The target was a thioredoxin domain-containing protein from a viral metagenome.

Target sequence: MVDTISEVELRAKQALLTEKDLIIIKFTASWCGPCKVIKPCCEKFLASKPRSIQYYEIDIDESLELYMKLKKMKMVNGIPALIVFKGGIKEHWFIPDDIHVGSNVPQLEQFFMKCLKYVC

Starting nanobody (VHH), numbered sequentially: QVQLQESGGGLVQAGGSLRLSCAASGSISDFSLVGWYRQAPGKLRELVAAITRKGLTDYADSVKGRFTISRDNAKNTVYLQMNSLKAEDTAVYYCNAEILEEDVTLDYWGQGTQVTVSS

Predicted structure:
Amino acid sequence: MVDTISEVELRAKQALLTEKDLIIIKFTASWCGPCKVIKPCCEKFLASKPRSIQYYEIDIDESLELYMKLKKMKMVNGIPALIVFKGGIKEHWFIPDDIHVGSNVPQLEQFFMKCLKYVC
Amino acid sequence: QVQLQESGGGLVQAGGSLRLSCAASGSISDFSLVGWYRQAPGKLRELVAAITRKGLTDYADSVKGRFTISRDNAKNTVYLQMNSLKAEDTAVYYCNAEILEEDVTLDYWGQGTQVTVSS
Repeated sequence: MVDTISEVELRAKQALLTEKDLIIIKFTASWCGPCKVIKPCCEKFLASKPRSIQYYEIDIDESLELYMKLKKMKMVNGIPALIVFKGGIKEHWFIPDDIHVGSNVPQLEQFFMKCLKYVC
Repeated sequence: QVQLQESGGGLVQAGGSLRLSCAASGSISDFSLVGWYRQAPGKLRELVAAITRKGLTDYADSVKGRFTISRDNAKNTVYLQMNSLKAEDTAVYYCNAEILEEDVTLDYWGQGTQVTVSS
């Protein structure tokens, strides 16, 4: 079971992040074939991730608010997408520090490795 | 190659109604997320309404209660019913769709349809 997150919750959690912590949010949908392709990779990462990485999923057919806000700001466009928020001082809460888009599993593995290196 | 075609724009008196349609061409059968955006002269493009594949909707505050977005999935067509139109609604209206492709949903835009509300 993977927790979901609202904008209000995200901003509250960002305020508590240290510089060695990060949050990952995945945008997905149950009918999305490319989203299903990356699911095993995401589940493997989730099973072994350190506590310094928080991980949330948003199904856009169940919760649209955060996806649409980020899309309007041009921070995300399309699913599957994973975005990263690092700890530390930020000018704007909505600007991700990194993003992965699409179903290329080797690229997603590299994305997760960058997250692990950051918090190490 | 997917193309989006808007229709239903035109000139209408304040207080009147229009219905916009957005249809996809080509072989793609499903819209993931469809939105109507508008842009008035000198302004940034803004979201008006959006609808997901399962029917979850989002509306700009300025149009709530007056505009209704709906979709006909079998025809890959999305509608925007615009009631109680005001001069402030004058803009070019654009359809946007996220359409499922092999690797990721992709963003497609129509060419726009003019809506002009006169007093």

All structures and binding effects were computed, not measured.

When T52F/T105V/D107A was introduced into the nanobody, the predicted complex was weaker. Phe52 in CDR2 reached target Ile60 but could not keep the threonine's hydrogen bond to target Asp61. In CDR3, Val105 lost the hydrogen bonds to the backbone of target Ile79, and Ala107 lost the salt bridge to target Lys71. The pose shifted, and the starting design remained the current lead.

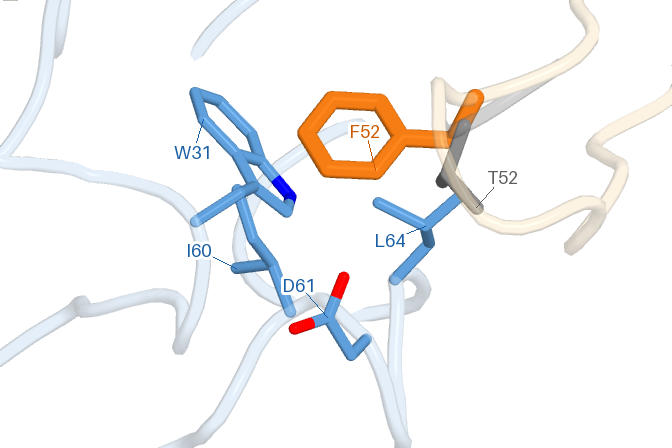
T52F near target Trp31, Ile60, Asp61 and Leu64, with the old side chain gray, the new one orange and target residues blue. These views use one predicted model apiece and draw its polar contacts as dashes; the discussion ignores those that don't recur across predictions.

The L33I/D103Y/D107G variant, set against the current lead, was a weaker predicted binder. Ile33 in CDR1 kept the leucine's contacts and added target Ile60. However, Tyr103 in CDR3 retained only its backbone hydrogen bonds to target Ser103, and Gly107 could not pair with target Lys71. These polar losses probably outweighed the added packing.

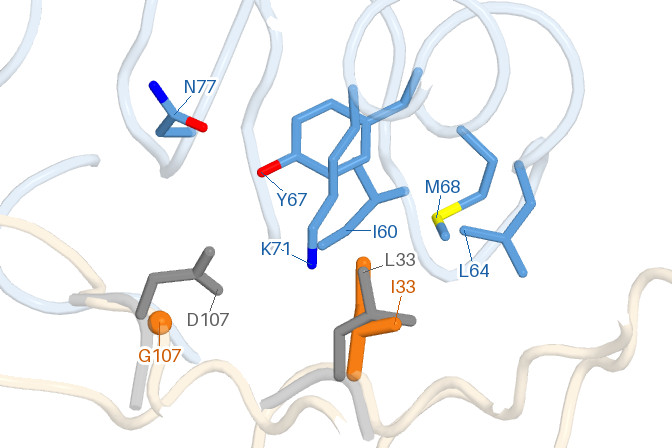
L33I and D107G near target Ile60, Leu64, Tyr67, Met68, Lys71 and Asn77.

L56G was predicted to be unfavorable. Leu56 in CDR2 had rested against target Ser63 and Leu64, whereas glycine only grazed Asp61 and Leu64. In this background, the lost nonpolar cover apparently went uncompensated.

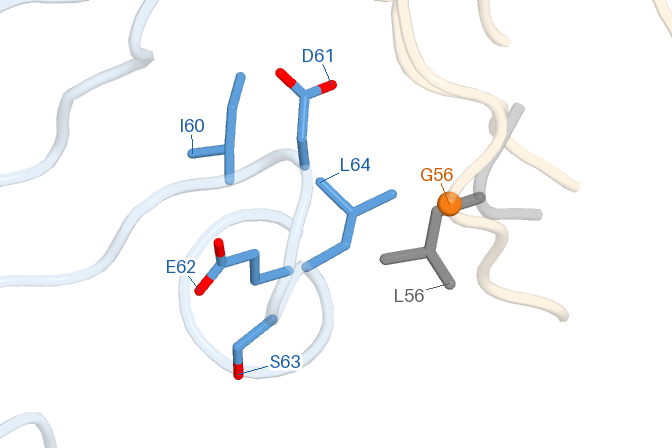
L56G beside target residues Ile60 to Leu64.

With T105S, predicted affinity was neither clearly raised nor lowered, and the current lead was kept. Serine gave up the packing against target Trp31 and Ile79 but preserved the hydrogen bonds to the Ile79 backbone. The threonine methyl group therefore seemed dispensable.

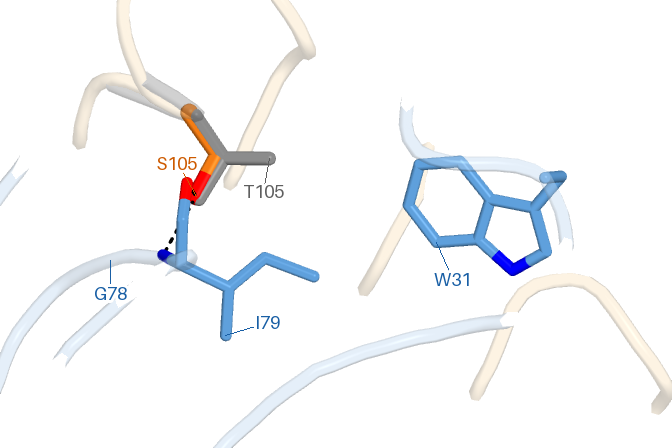
T105S near target Trp31, Gly78 and Ile79.

Introducing E98Q/E101V into CDR3 weakened the modelled complex. Gln98 still hydrogen-bonded to target Tyr67, but the neutral amide could not maintain the salt bridge to target Lys71. Position 101 had little target contact before or after. Binder Asp103 also lost its backbone hydrogen bonds to target Ser103, so the cost may have extended along the loop.

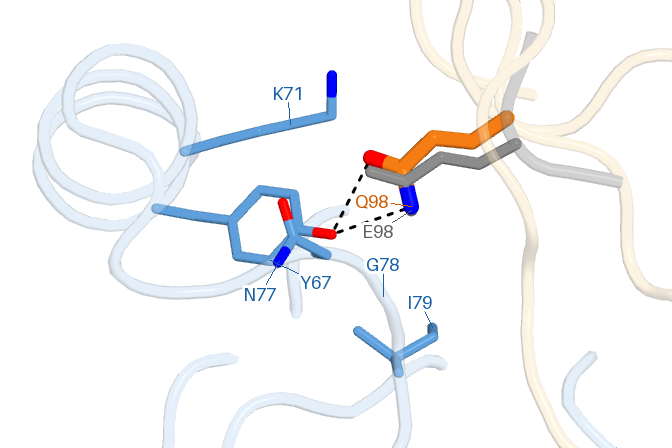
E98Q near target Tyr67, Lys71, Asn77, Gly78 and Ile79.

The L33V/E98L variant was a far weaker predicted binder than the current lead. It could not be placed reliably on the target, so its contacts were unknown. Valine shortened a side chain that had touched target Leu64, Tyr67 and Met68, while leucine removed the carboxylate that had engaged Tyr67 and Lys71. Either could have contributed.

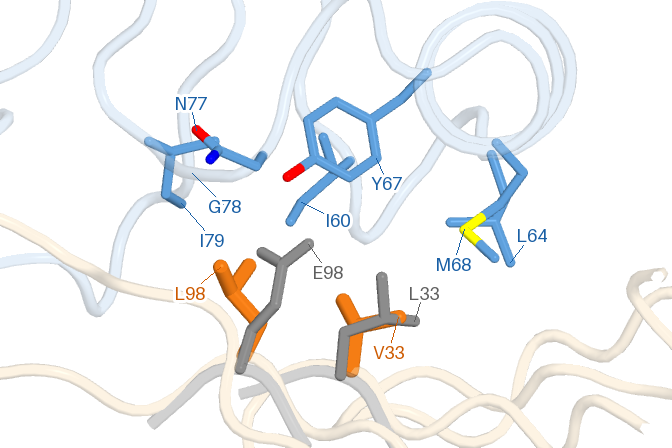
E98L and L33V with target Ile60, Leu64, Tyr67, Met68 and Asn77 to Ile79.

E102R had essentially no predicted effect and was not retained. Both side chains at this CDR3 position only skimmed target Pro34 and Ser103, which probably explained why charge reversal was tolerated.

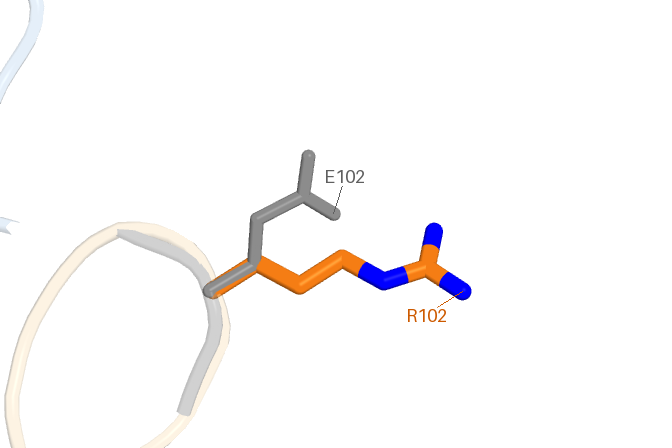
E102R, with no target residue close enough to be drawn.

For L33I/T105A, predicted affinity fell below that of the current lead. Ile33 again added contact with target Ile60. Ala105 touched target Asn77 but lost Trp31 and the hydrogen bonds to Ile79. Because valine had also lost those bonds and serine had kept them, a hydroxyl at position 105 appeared to hold this stretch of CDR3 in place.

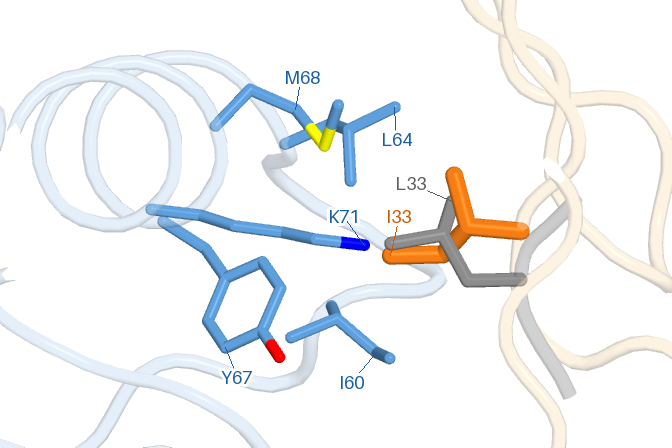
L33I among target Ile60, Leu64, Tyr67, Met68 and Lys71.

When T52S/L100M/T105G was introduced, the predicted complex was much weaker. Ser52 made no hydrogen bond to target Asp61 in this mutant, and Met100 in CDR3 exchanged target Pro34 for Ile79 while keeping Trp31. Gly105 lost the hydrogen bonds to target Ile79. Both loops seemed to loosen, although no single mutation could be blamed.

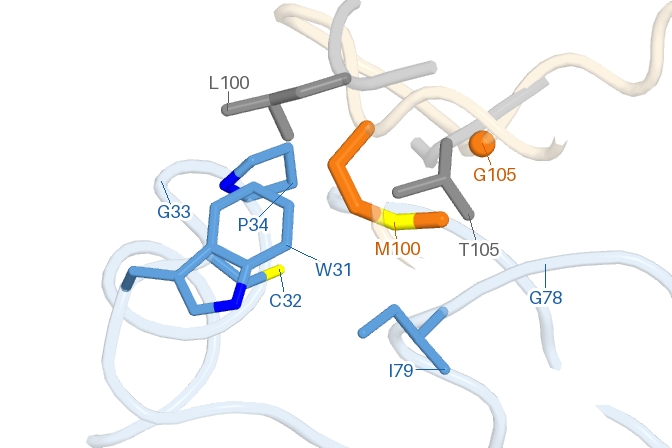
L100M and T105G near target Trp31 to Pro34, Gly78 and Ile79.

The D58S/L100F/D107F variant was predicted to bind far more weakly than the current lead, and it yielded no dependable model of the complex. It removed the salt bridges from binder Asp58 (CDR2) to target Lys72 and from binder Asp107 to target Lys71. The bulkier Phe100 may also have fitted poorly beside target Trp31 and Pro34.

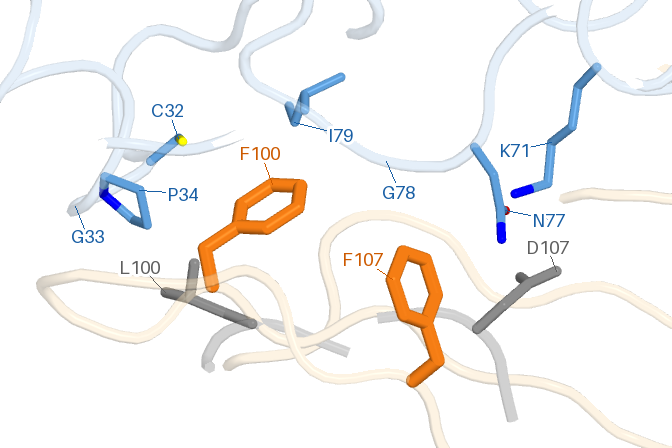
L100F and D107F with target Cys32 to Pro34, Lys71 and Asn77 to Ile79.

L33N/N96H/V104F was unfavorable in the prediction. Polar Asn33 scarcely met the largely hydrophobic target patch that leucine had covered. In CDR3, His96 lost the hydrogen bond to target Lys71, and Phe104 kept target Val101 and Gly102 but lost Ile79.

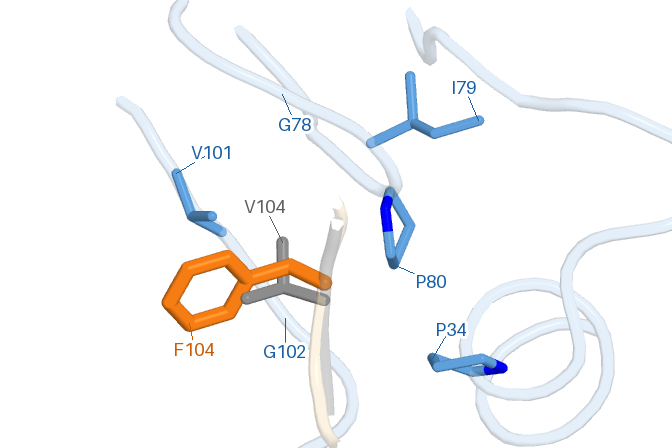
V104F near target Pro34, Gly78 to Pro80, Val101 and Gly102.

With T52S alone, predicted affinity was raised, and this mutant became the current lead. Serine preserved the hydrogen bond to target Asp61 and the contact with Leu64, and now also packed against Asp61. Binder Leu56 gained contacts with target Asp61 and Glu62. Removing the methyl group may have let CDR2 settle closer, an advantage not seen alongside L100M/T105G.

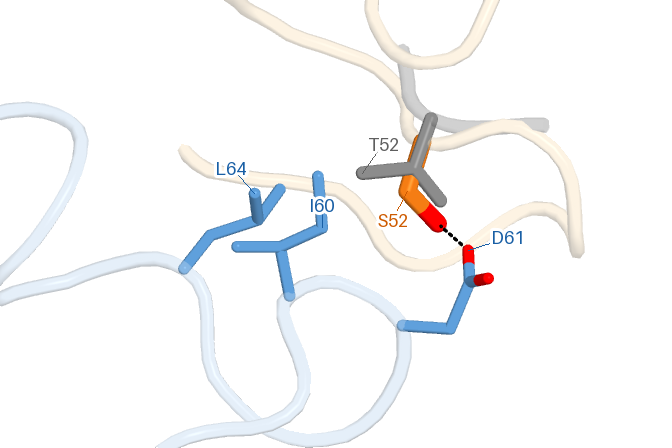
T52S near target Ile60, Asp61 and Leu64.

Introducing K54R/L56G/E102R tightened the modelled complex, and all three mutations were carried forward. Arg54 in CDR2 lost the lysine's hydrogen bond to target Ser30 but lay against Trp31, a good partner for a flat guanidinium group, and kept its backbone bond to Asp61. Gly56 traded side-chain packing for a main-chain hydrogen bond with target Asp61, while Arg102 remained peripheral. The pose shifted. In the starting design L56G alone had been unfavorable and E102R neutral, so the gain probably depended on Arg54 or on the combination in the Ser52 background.

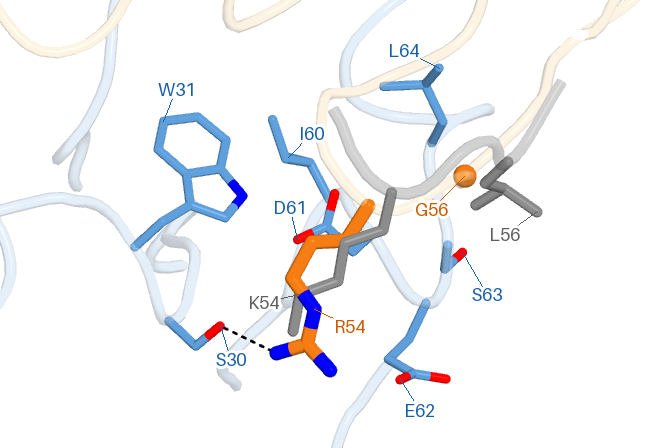
L56G and K54R near target Ser30, Trp31 and Ile60 to Leu64.

The R53W/G56S/R102K variant, set against this new lead, was a far weaker predicted binder. Trp53 in CDR2 kept the contact with target Trp31 and gained a backbone hydrogen bond to Asp61, and Lys102 stayed marginal. Ser56 touched target Asp61 but lost the glycine's main-chain bond. The pose moved and binder Arg54 left target Trp31, suggesting that the new CDR2 arrangement had been disrupted.

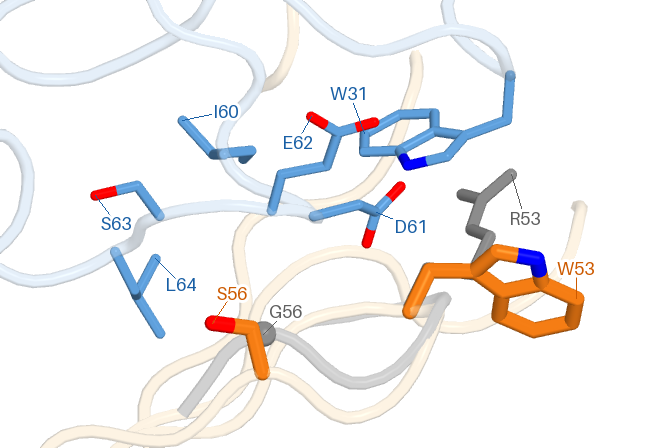
G56S and R53W near target Trp31 and Ile60 to Leu64.

D58A made no appreciable predicted difference and was not adopted. In the current lead, binder Asp58 no longer paired with target Lys72 and instead sat near the like-charged Glu65. Alanine removed that apposition and kept the contacts with target Leu64, Glu65 and Met68, so the charge seemed to matter little here.

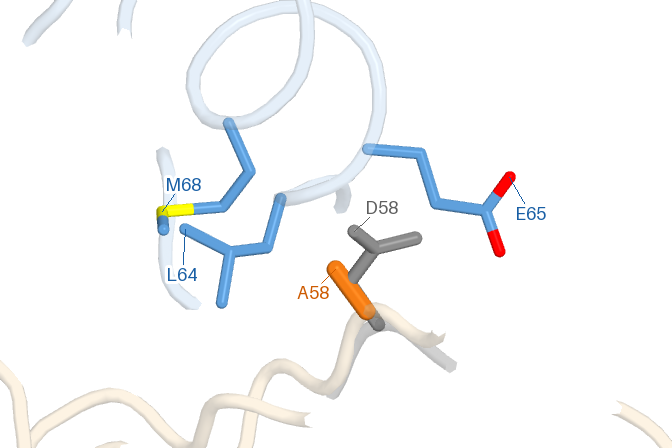
D58A near target Leu64, Glu65 and Met68.

For R53K/G55D, predicted affinity was lowered relative to the current lead. Lys53 still contacted target Trp31, and Asp55 in CDR2, like the glycine before it, only brushed target Asp61. Binder Gly56 lost its main-chain bond to Asp61, but contacts were gained elsewhere, and the cause remained unclear.

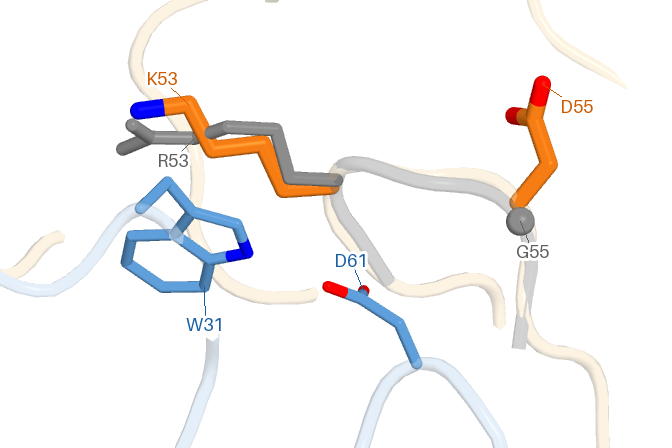
R53K and G55D near target Trp31 and Asp61.

When G56K/T57F was introduced, the modelled complex was much weaker. Lys56 reached target Glu62 without forming a salt bridge and lost the main-chain bond to Asp61. Phe57, like threonine, made only slight contact with target Leu64. The pose shifted, as it had with Ser56, hinting that this form of CDR2 accommodated a side chain at position 56 poorly.

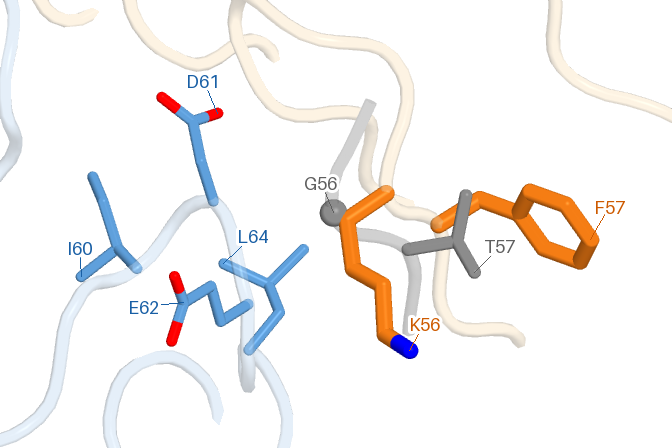
G56K and T57F near target Ile60, Asp61, Glu62 and Leu64.

The G55D/T105S variant was a stronger predicted binder and became the current lead. Asp55 remained at the fringe of target Asp61, and Ser105 gave up the hydrogen bond that threonine had made to target Asn77 in the shifted pose. Binder Leu33 and Glu98 regained their contacts with target Tyr67, although Leu33 left Leu64 and Gly56 lost its bond to Asp61. The mutated residues' own contacts did not explain the gain, which may have come from re-engaging Tyr67.

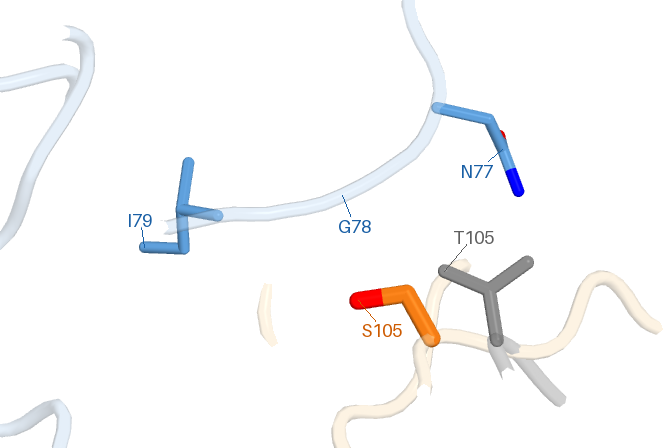
T105S near target Asn77, Gly78 and Ile79.

L33I/L100N was predicted to be unfavorable. Ile33 added target Ile60 and Leu64 to the contacts with Tyr67 and Met68, but Asn100 lost the leucine's packing against target Pro34. A polar amide probably suited that nonpolar ring poorly, although L33I was never tested alone.

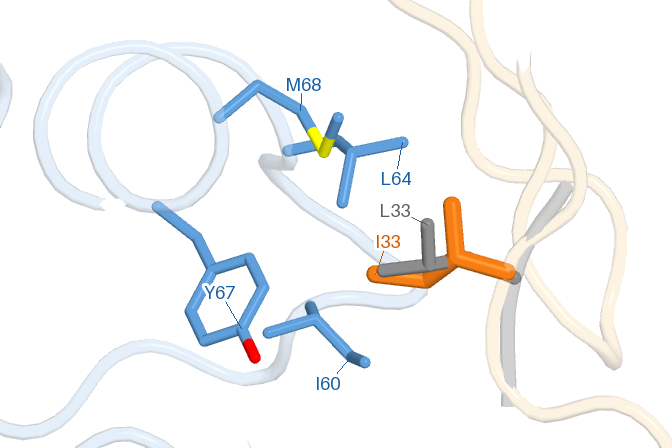
L33I among target Ile60, Leu64, Tyr67 and Met68.

The best design overall carried T52S/K54R/G55D/L56G/E102R/T105S. It was predicted to bind far better than the starting nanobody, with a confidently modelled interface.

Final sequence: QVQLQESGGGLVQAGGSLRLSCAASGSISDFSLVGWYRQAPGKLRELVAAISRRDGTDYADSVKGRFTISRDNAKNTVYLQMNSLKAEDTAVYYCNAEILERDVSLDYWGQGTQVTVSS

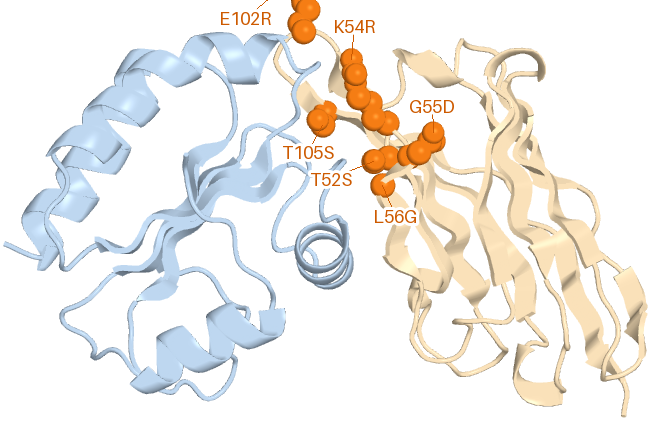
The final complex, with the target pale blue, the binder pale orange and side chains that differ from the start as orange spheres.

Overall, the predictions favored a CDR2 fitted closely around target Trp31 and Asp61. This meant a small hydroxyl side chain at binder position 52 and arginines at 53 and 54, with glycine at 56 favored only in that setting. Binder Leu33, supported by Leu47 and Ala50, covered the helical patch around target Tyr67 and Met68. In CDR3, the preferred designs kept acidic residues at 98 and 107 for target Lys71, leucine at 100 for target Pro34, aspartate at 103 for target Ser103, and serine or threonine at 105. Positions 58 and 102 tolerated changes of charge.

The predictions disfavored mutants that removed the carboxylates facing target Lys71, dropped the hydroxyl at binder position 52 or 105, replaced Leu33 or Leu100, or put a side chain back at 56 once CDR2 had rearranged. These cautions came from combined mutations, so they applied less certainly to any one residue.